# Fitting a nanobody to a LytTR family domain

Let's begin with a phenylalanine on one strand of the target, its ring surrounded by nanobody side chains. The target was a LytTR family DNA-binding domain-containing protein from Prevotella. Every structure and binding outcome you will meet here was computed, and none was measured.

The target sequence: MKLKLYNRDEIFLVNLDTVLYFKAEDHYTSVYYAKDTKQFLPFWLSQLEEAIKNQTNSSESFVRAGRSHLLNFEKVVHVSVAKETVTMYDNVDTFVTVHVSRSVVKDLAKIMKDGESKDKSCRGGEKKFHKPSTGLDFIF

The starting nanobody: QVQLQESGGGLVQAGGSLRLSCVASGRIFDDTLMVWFRQAPGKERKFVAAIQNDKTFYAESVKGRFTISRDNAKNTVHLQMNSLKPEDTAVYYCHSYSYSANRNYWGKGTQVTVSS

This is the structural model for those sequences.
Amino acid sequence: MKLKLYNRDEIFLVNLDTVLYFKAEDHYTSVYYAKDTKQFLPFWLSQLEEAIKNQTNSSESFVRAGRSHLLNFEKVVHVSVAKETVTMYDNVDTFVTVHVSRSVVKDLAKIMKDGESKDKSCRGGEKKFHKPSTGLDFIF
Amino acid sequence: QVQLQESGGGLVQAGGSLRLSCVASGRIFDDTLMVWFRQAPGKERKFVAAIQNDKTFYAESVKGRFTISRDNAKNTVHLQMNSLKPEDTAVYYCHSYSYSANRNYWGKGTQVTVSS
């Protein structure tokens, strides 16, 4: 699914299927792909969240974690609260571990546990968070 | 830093068995994920099985037929493949992922061919 972003002078295309996560920076957002590939977008993270929601049906797959991270939860295979890490898999052949803040890993662990045992608050509305099975869904 | 060498591939008739081995040169830690992938001609590489410490994970297509195991003394991971089917024909790759180093290591692969 491609995300289209534009401002006065430029058009930016982002293939959401290949994104691992977005990270807010002071004046832009960094997009992280597998194999150390990175893209800079002159937009705030909140603008990207809105664009994903409005242009795609992938808004359920991207999870806001803390203030600065928007993670593609379809790519997450392991979370370690003790190590403060998230491990992601590109669904091809590459694993990537990201060190994140304690608040980020705690939020992710809560989401994973709520989705596993109960999702009453998520199901009370319209769409619920879910994670497709890849055979690699580990528990930390 | 880690080098991986697969062995044990070959030609086998459907219903037969093969045992793949992957020997790692270098360190394997408890927090290292050891994985078997396979790639059929013209297709994407696919997950087969993984082991970390005592925990094992399997693709649905191989559950009950394949068993991954680890021999830490020999720095070796095995894939026991039973009840082989023609659709199991592929190059099988050993893969090591170190969570602490954030490093992916690949073997060169070993061919498995299952004839009907």

Numbering runs sequentially along each chain, without antibody conventions. That phenylalanine was the target's Phe95, and the binder's Leu33, Phe37, His95, Tyr97 and Asn104 all lay against it. Nearby, the target offered threonine-rich strands, a charged Lys83 and Asp93, and a hydrophobic loop bearing Leu136, Phe138 and Phe140.

Each variant carried substitutions in the nanobody and was compared with the reference, the best design up to that point.

## Tyr99→Phe

We start in CDR3, where Tyr99 rested against the target's His78 and Thr87. The predicted effect of Tyr99→Phe on binding was neutral, so the reference stood. Phenylalanine kept the same partners, suggesting that the hydroxyl had contributed little.

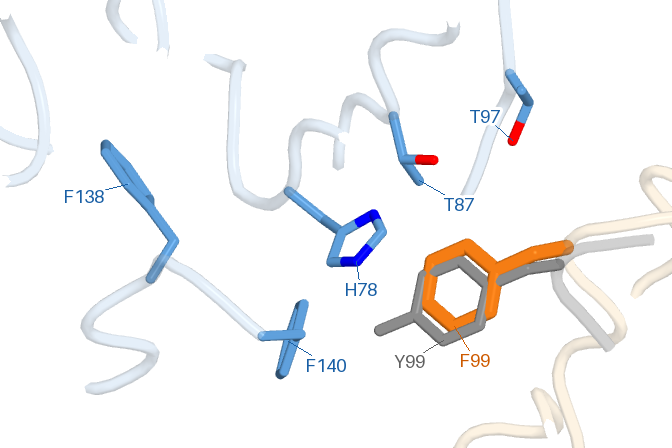
Tyr99→Phe, with the old side chain in gray, the new in orange, and target residues including His78 and Thr87 in blue. Here and below, any dashes link polar atoms that lie close in one sampled model; the text goes by what most predictions agree on, which may be fewer bonds.

## Asn104→Tyr

Further along CDR3, Asn104 touched the target's Thr94 and Phe95 and hydrogen-bonded to the Phe95 backbone. With tyrosine there, the modelled interface was likely worse than the reference's, and we left it behind. No reliable pose emerged. Perhaps the large ring could not reproduce a short amide's bond to the strand.

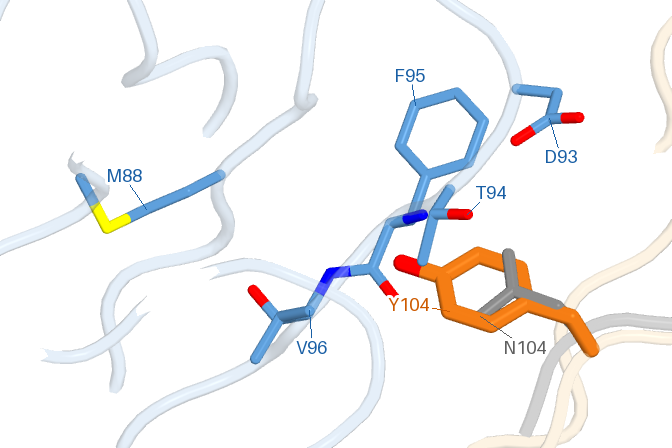
Asn104→Tyr, overlaid on the earlier pose near target Thr94 and Phe95.

## Lys55→Ile

In CDR2, Lys55 only grazed the target's Ile139 and Phe140. With Lys55→Ile, the binder was predicted to grip about as well, and lysine stayed. Isoleucine merely brushed Phe140, probably too little contact for its hydrophobicity to count.

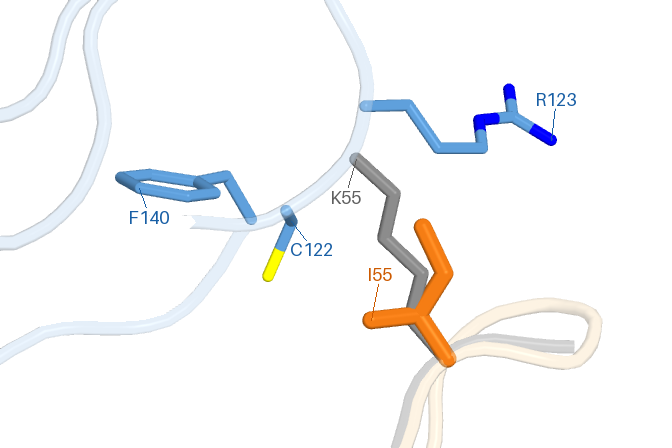
Lys55→Ile near target Phe140, with the old binder overlaid on the new pose.

## Tyr99→Ile

Back to Tyr99, lying against the target's His78 and Thr87. With isoleucine, the predicted strength of binding grew, and this variant became the reference. Ile99 kept His78 and traded Thr87 for Thr97. A compact, branched side chain apparently suited this threonine-rich surface better than either ring.

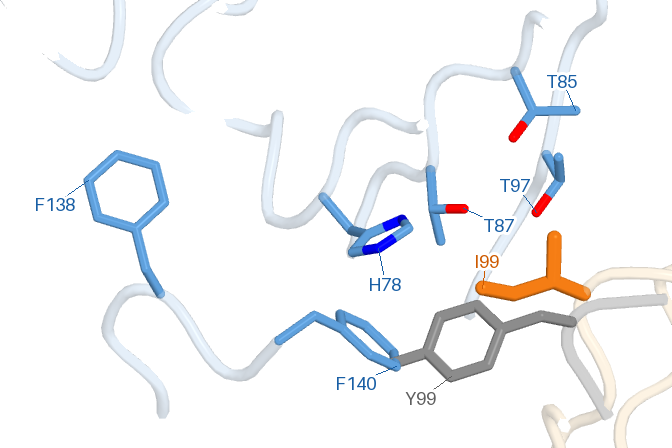
Tyr99→Ile among target His78, Thr87 and Thr97.

## Gln52→Met and Tyr97→Phe

Gln52, in CDR2, leaned on the target's Phe140. Tyr97, in CDR3, met target Phe95 and hydrogen-bonded to both the side chain and backbone of Thr97. Together, the substitutions brought a predicted gain in complex formation, and both were carried forward.

Met52 reached the target's His78, while Phe97 gave up the hydrogen bonds and nestled against Thr87, Phe95, Val96 and Thr97. The binder's Val35 joined in at Phe95, and Ile99 exchanged its packing on target Thr97 for a hydrogen bond from its own backbone. Closer nonpolar packing may explain the gain, but we cannot credit either substitution alone.

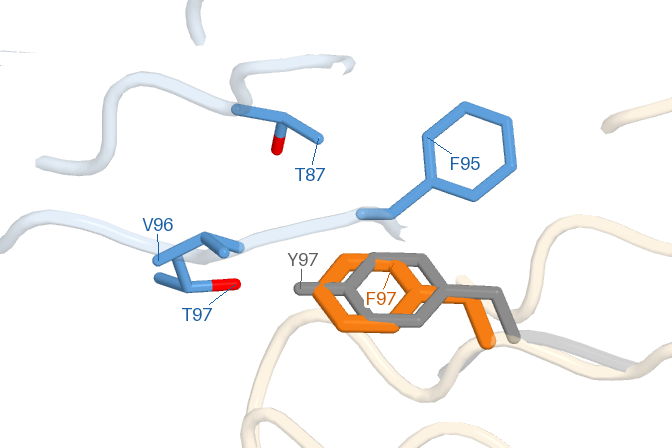
Tyr97→Phe beside target Thr87, Phe95, Val96 and Thr97.

## Ser100→Asp

Ser100, in CDR3, had no lasting contact with the target. The computed effect of Ser100→Asp was favorable, giving us a new reference. Aspartate formed a salt bridge with the target's Lys83, so the likely explanation was a negative charge placed within reach of a positive one.

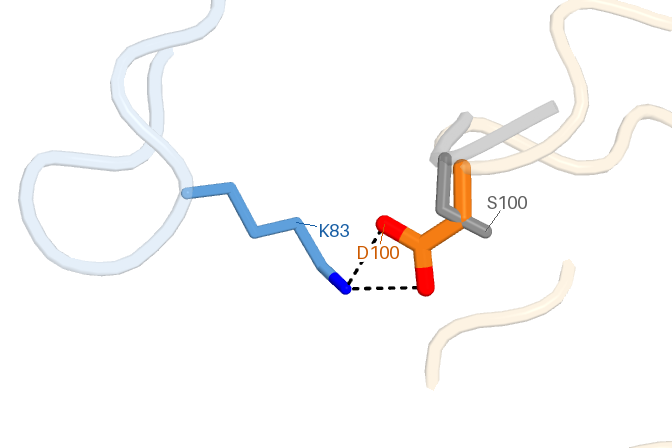
Ser100→Asp beside target Lys83.

## Phe97→Leu and Ile99→Leu

By now, Phe97 sat on the target's Thr87, Phe95 and Val96, while Ile99 touched Thr85 and kept its backbone bond to Thr97. With leucine at both positions, the predicted interface was far worse, and the pair was dropped. The binder found no dependable pose. Shape seemed to matter beyond hydrophobicity, though either substitution could have been responsible.

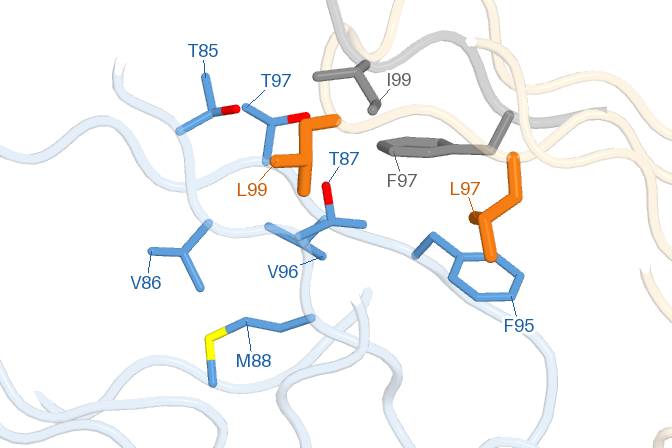
Phe97→Leu and Ile99→Leu, overlaid on the earlier pose near target Thr85, Thr87 and Phe95.

## Phe57→Ile

Now turn to CDR2, where Phe57 lay against the target's Leu136, Phe138 and Phe140. With isoleucine, the expected grip was about the same, leaving the reference unchanged. Ile57 held only Phe138, while the binder's Arg45 gained a salt bridge to target Asp93. The ring's wider reach appeared dispensable.

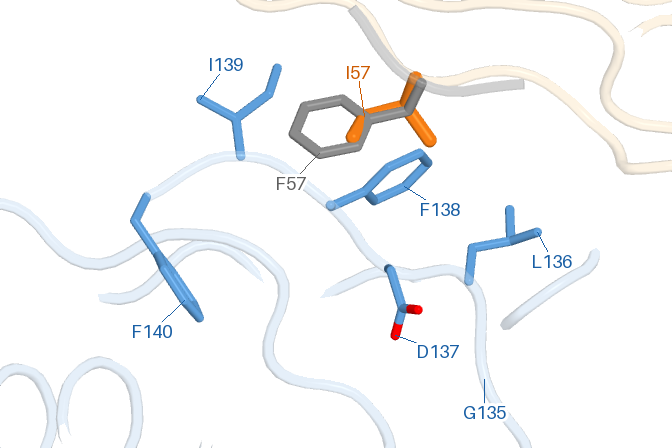
Phe57→Ile beside target Leu136, Phe138 and Phe140.

## Phe57→Val

What about valine in place of Phe57, against that same hydrophobic loop? The predicted binding strength persisted, and phenylalanine remained. Val57 still reached the target's Phe138 and Phe140, and losing Leu136 seemed to cost nothing.

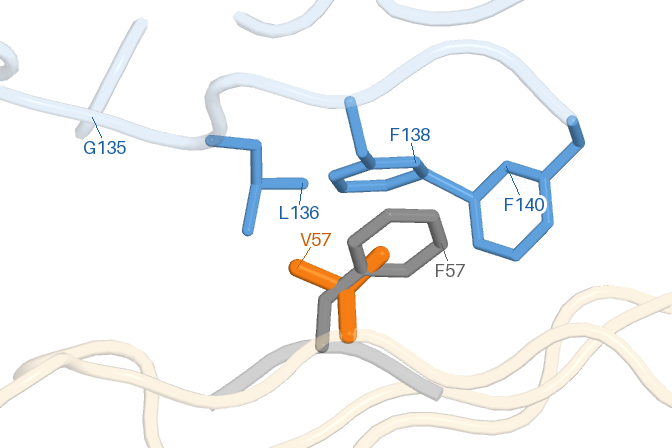
Phe57→Val beside target Leu136, Phe138 and Phe140.

## Phe57→Ser and Ala101→Leu

Here the same loop-facing ring became serine, and CDR3's Ala101, which had no steady partner, became leucine. This made no appreciable difference to modelled complex formation, and neither substitution was kept. Ser57 only skimmed the target's Leu136, Asp137 and Phe138, and Leu101 found no partner. Position 57 probably bore little of the load.

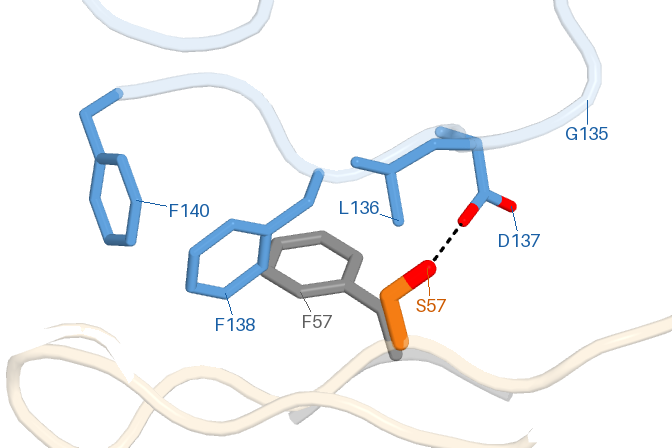
Phe57→Ser near target Leu136, Asp137 and Phe138.

## Tyr58→Ile and Phe97→Tyr

Tyr58, in CDR2, hardly reached the target's Gly135, whereas Phe97 covered Thr87, Phe95 and Val96. The pair's predicted effect was unfavorable, so it was set aside.

Ile58 stayed marginal. Tyr97 kept the packing and regained its hydrogen bonds to target Thr97, but Ile99 lost its hold on Thr85 and Thr97, and Asn104 its packing on Phe95. The hydroxyl may have displaced neighboring contacts, although we cannot exclude an effect of Ile58.

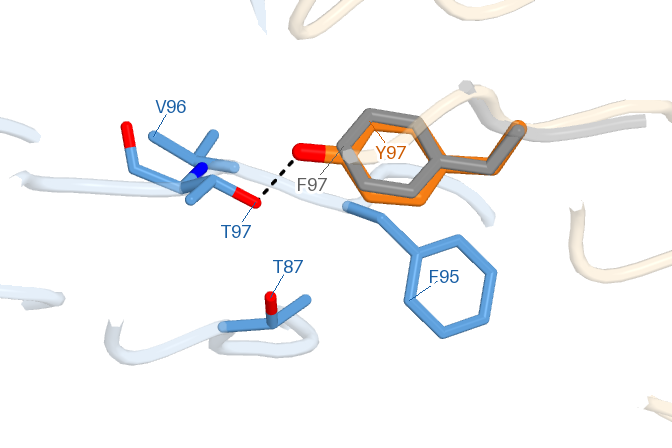
Phe97→Tyr beside target Thr87, Phe95, Val96 and Thr97.

## Phe97→Pro

Next, proline alone replaced the ring lying on the target's Thr87, Phe95 and Val96. The modelled interface fell far below that of the reference, which we retained. No trustworthy pose remained. Proline removed the aromatic surface and constrained the backbone, and either could have unsettled CDR3.

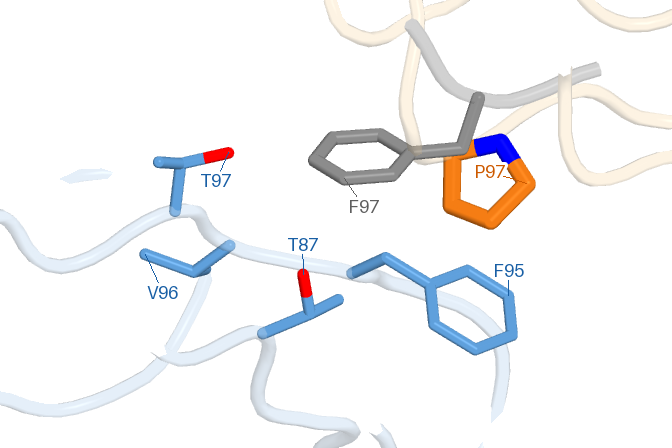
Phe97→Pro, overlaid on the earlier pose near target Thr87, Phe95 and Val96.

## Leu33→Met and Ser98→Asp

Leu33, in CDR1, pressed on the target's Phe95, and Ser98, in CDR3, just brushed Thr97. With both substitutions, the binder was predicted to hold on about equally well, and neither was adopted. Met33 kept Phe95 and added Phe140, while Asp98 remained peripheral. Unlike Asp100, this aspartate found no positive partner, perhaps explaining why it brought no evident benefit.

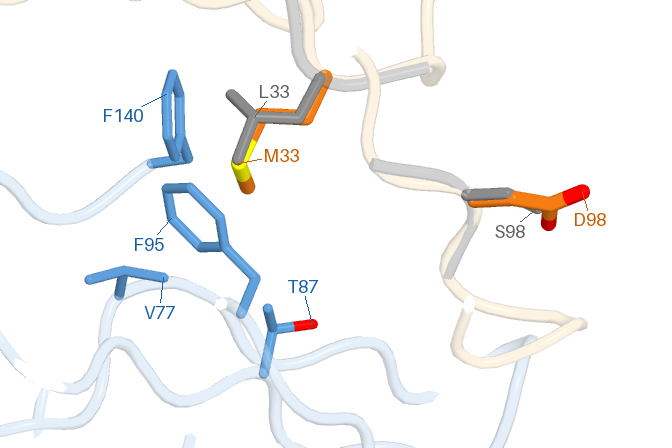
Leu33→Met and Ser98→Asp, with target Thr87, Phe95 and Phe140.

## Phe97→Gln

Glutamine then took the place of Phe97, opposite the target's Thr87, Phe95 and Val96. Predicted binding strength shrank sharply, and the reference stood. The pose became uncertain, plausibly because a flexible polar amide could not replace a broad, flat ring.

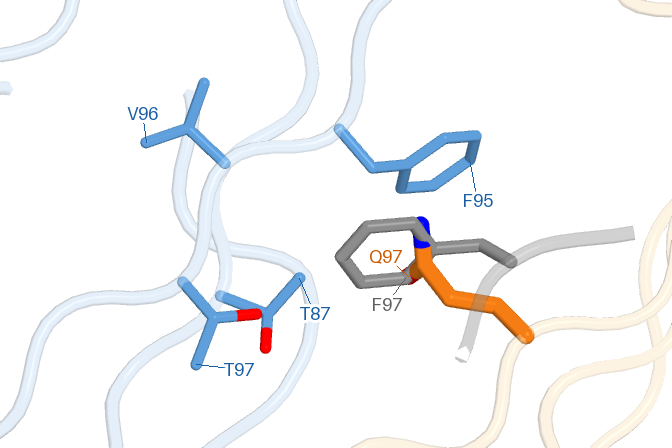
Phe97→Gln near target Thr87, Phe95 and Val96.

## Ser98→Leu

Ser98, with its glancing touch on target Thr97, became leucine. Computed complex formation was essentially unchanged, so serine stayed. Leu98 made no persistent contact, which suggested that this side chain pointed away from the site.

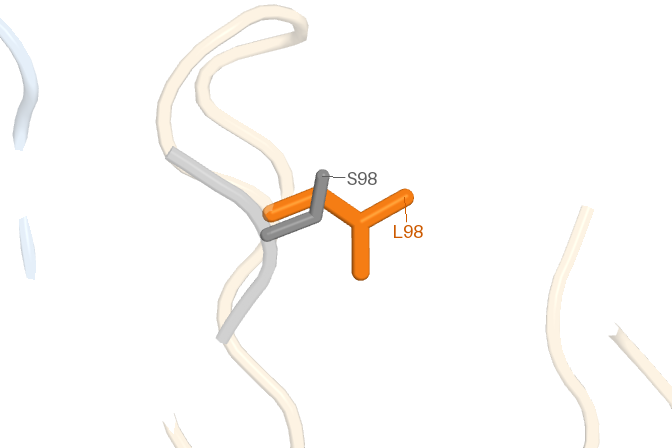
Ser98→Leu, with no target residue near enough to draw.

## Asn104→Val

Consider Asn104 again, touching the target's Thr94 and bonded to the Phe95 backbone. The predicted effect of valine was strongly unfavorable, and it was discarded. As with tyrosine, no convincing pose appeared. Since both a small and a large replacement fared poorly, the amide's hydrogen bonding was probably what mattered.

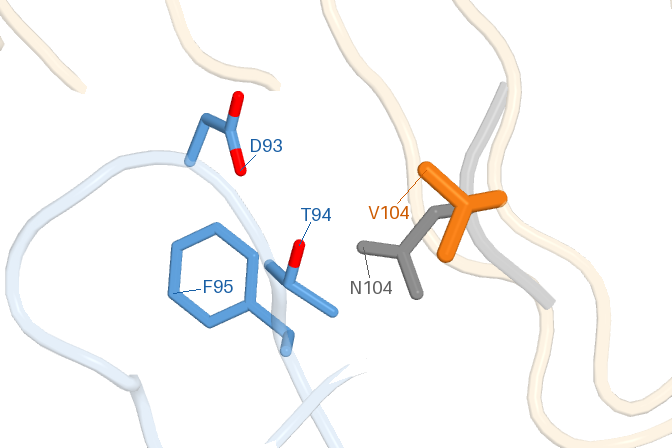
Asn104→Val, overlaid on the earlier pose near target Asp93, Thr94 and Phe95.

## Phe97→Arg

Arginine was also tried for Phe97, over the target's Thr87, Phe95 and Val96. The predicted interface was much poorer than the reference's, and phenylalanine stayed. There was no settled pose to inspect, but a charge was presumably hard to accommodate on this uncharged patch.

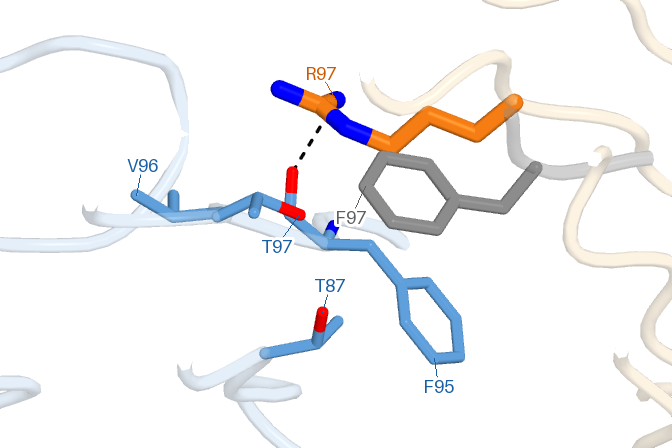
Phe97→Arg near target Thr87, Phe95 and Val96.

## Ala59→His and Ile99→Ala

Ala59, in CDR2, scarcely met the target's Gly135, while Ile99 touched Thr85 and bonded to Thr97. With this pair, the expected grip was weaker, and the reference held. His59 remained marginal. Ala99 kept the backbone bond but lost target Thr85, and the binder's Lys55 came away from Phe140. Lost bulk at position 99 was a plausible cause, though it was not tested alone.

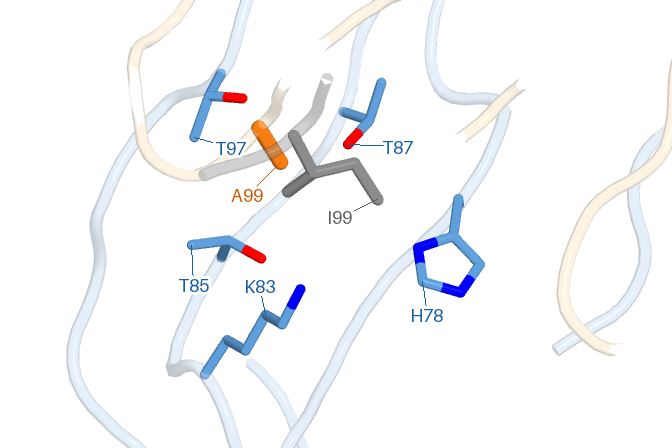
Ile99→Ala near target Thr85, Thr87 and Thr97.

## What this target wants from a binder

The best design combined Gln52→Met, Tyr97→Phe, Tyr99→Ile and Ser100→Asp. It was predicted to bind far better than the starting nanobody, with moderate confidence in its interface.

Its sequence: QVQLQESGGGLVQAGGSLRLSCVASGRIFDDTLMVWFRQAPGKERKFVAAIMNDKTFYAESVKGRFTISRDNAKNTVHLQMNSLKPEDTAVYYCHSFSIDANRNYWGKGTQVTVSS

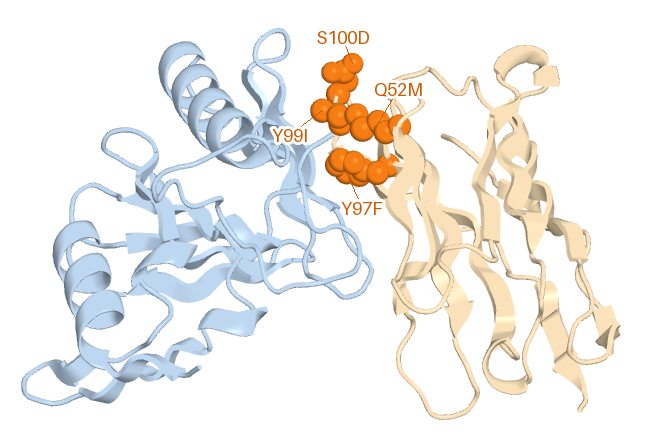
The final complex, with the target in pale blue, the binder in pale orange and the substituted side chains as orange spheres.

So what should you take away? The predictions favor a CDR3 fitted closely to the target's Phe95 strand. They favor an aromatic ring at binder position 97, probably phenylalanine; a branched isoleucine at 99, beside the threonines; an aspartate at 100, facing Lys83; and an asparagine at 104, bonding to the strand's backbone. Leu33, Val35, Phe37 and His95 of the binder completed the enclosure of Phe95. Met52 reached target His78 and Phe140, but its own contribution remained unresolved.

Binder positions 55, 57, 98 and 101 looked tolerant, and extra hydrophobicity at 55, 98 or 101 brought no predicted gain. The Arg45 salt bridge to target Asp93 appeared in both unchanged and poorer variants, making it a weak guide. Above all, the predictions argue against replacing the ring at 97 with proline, glutamine or arginine, and against giving up the amide at 104.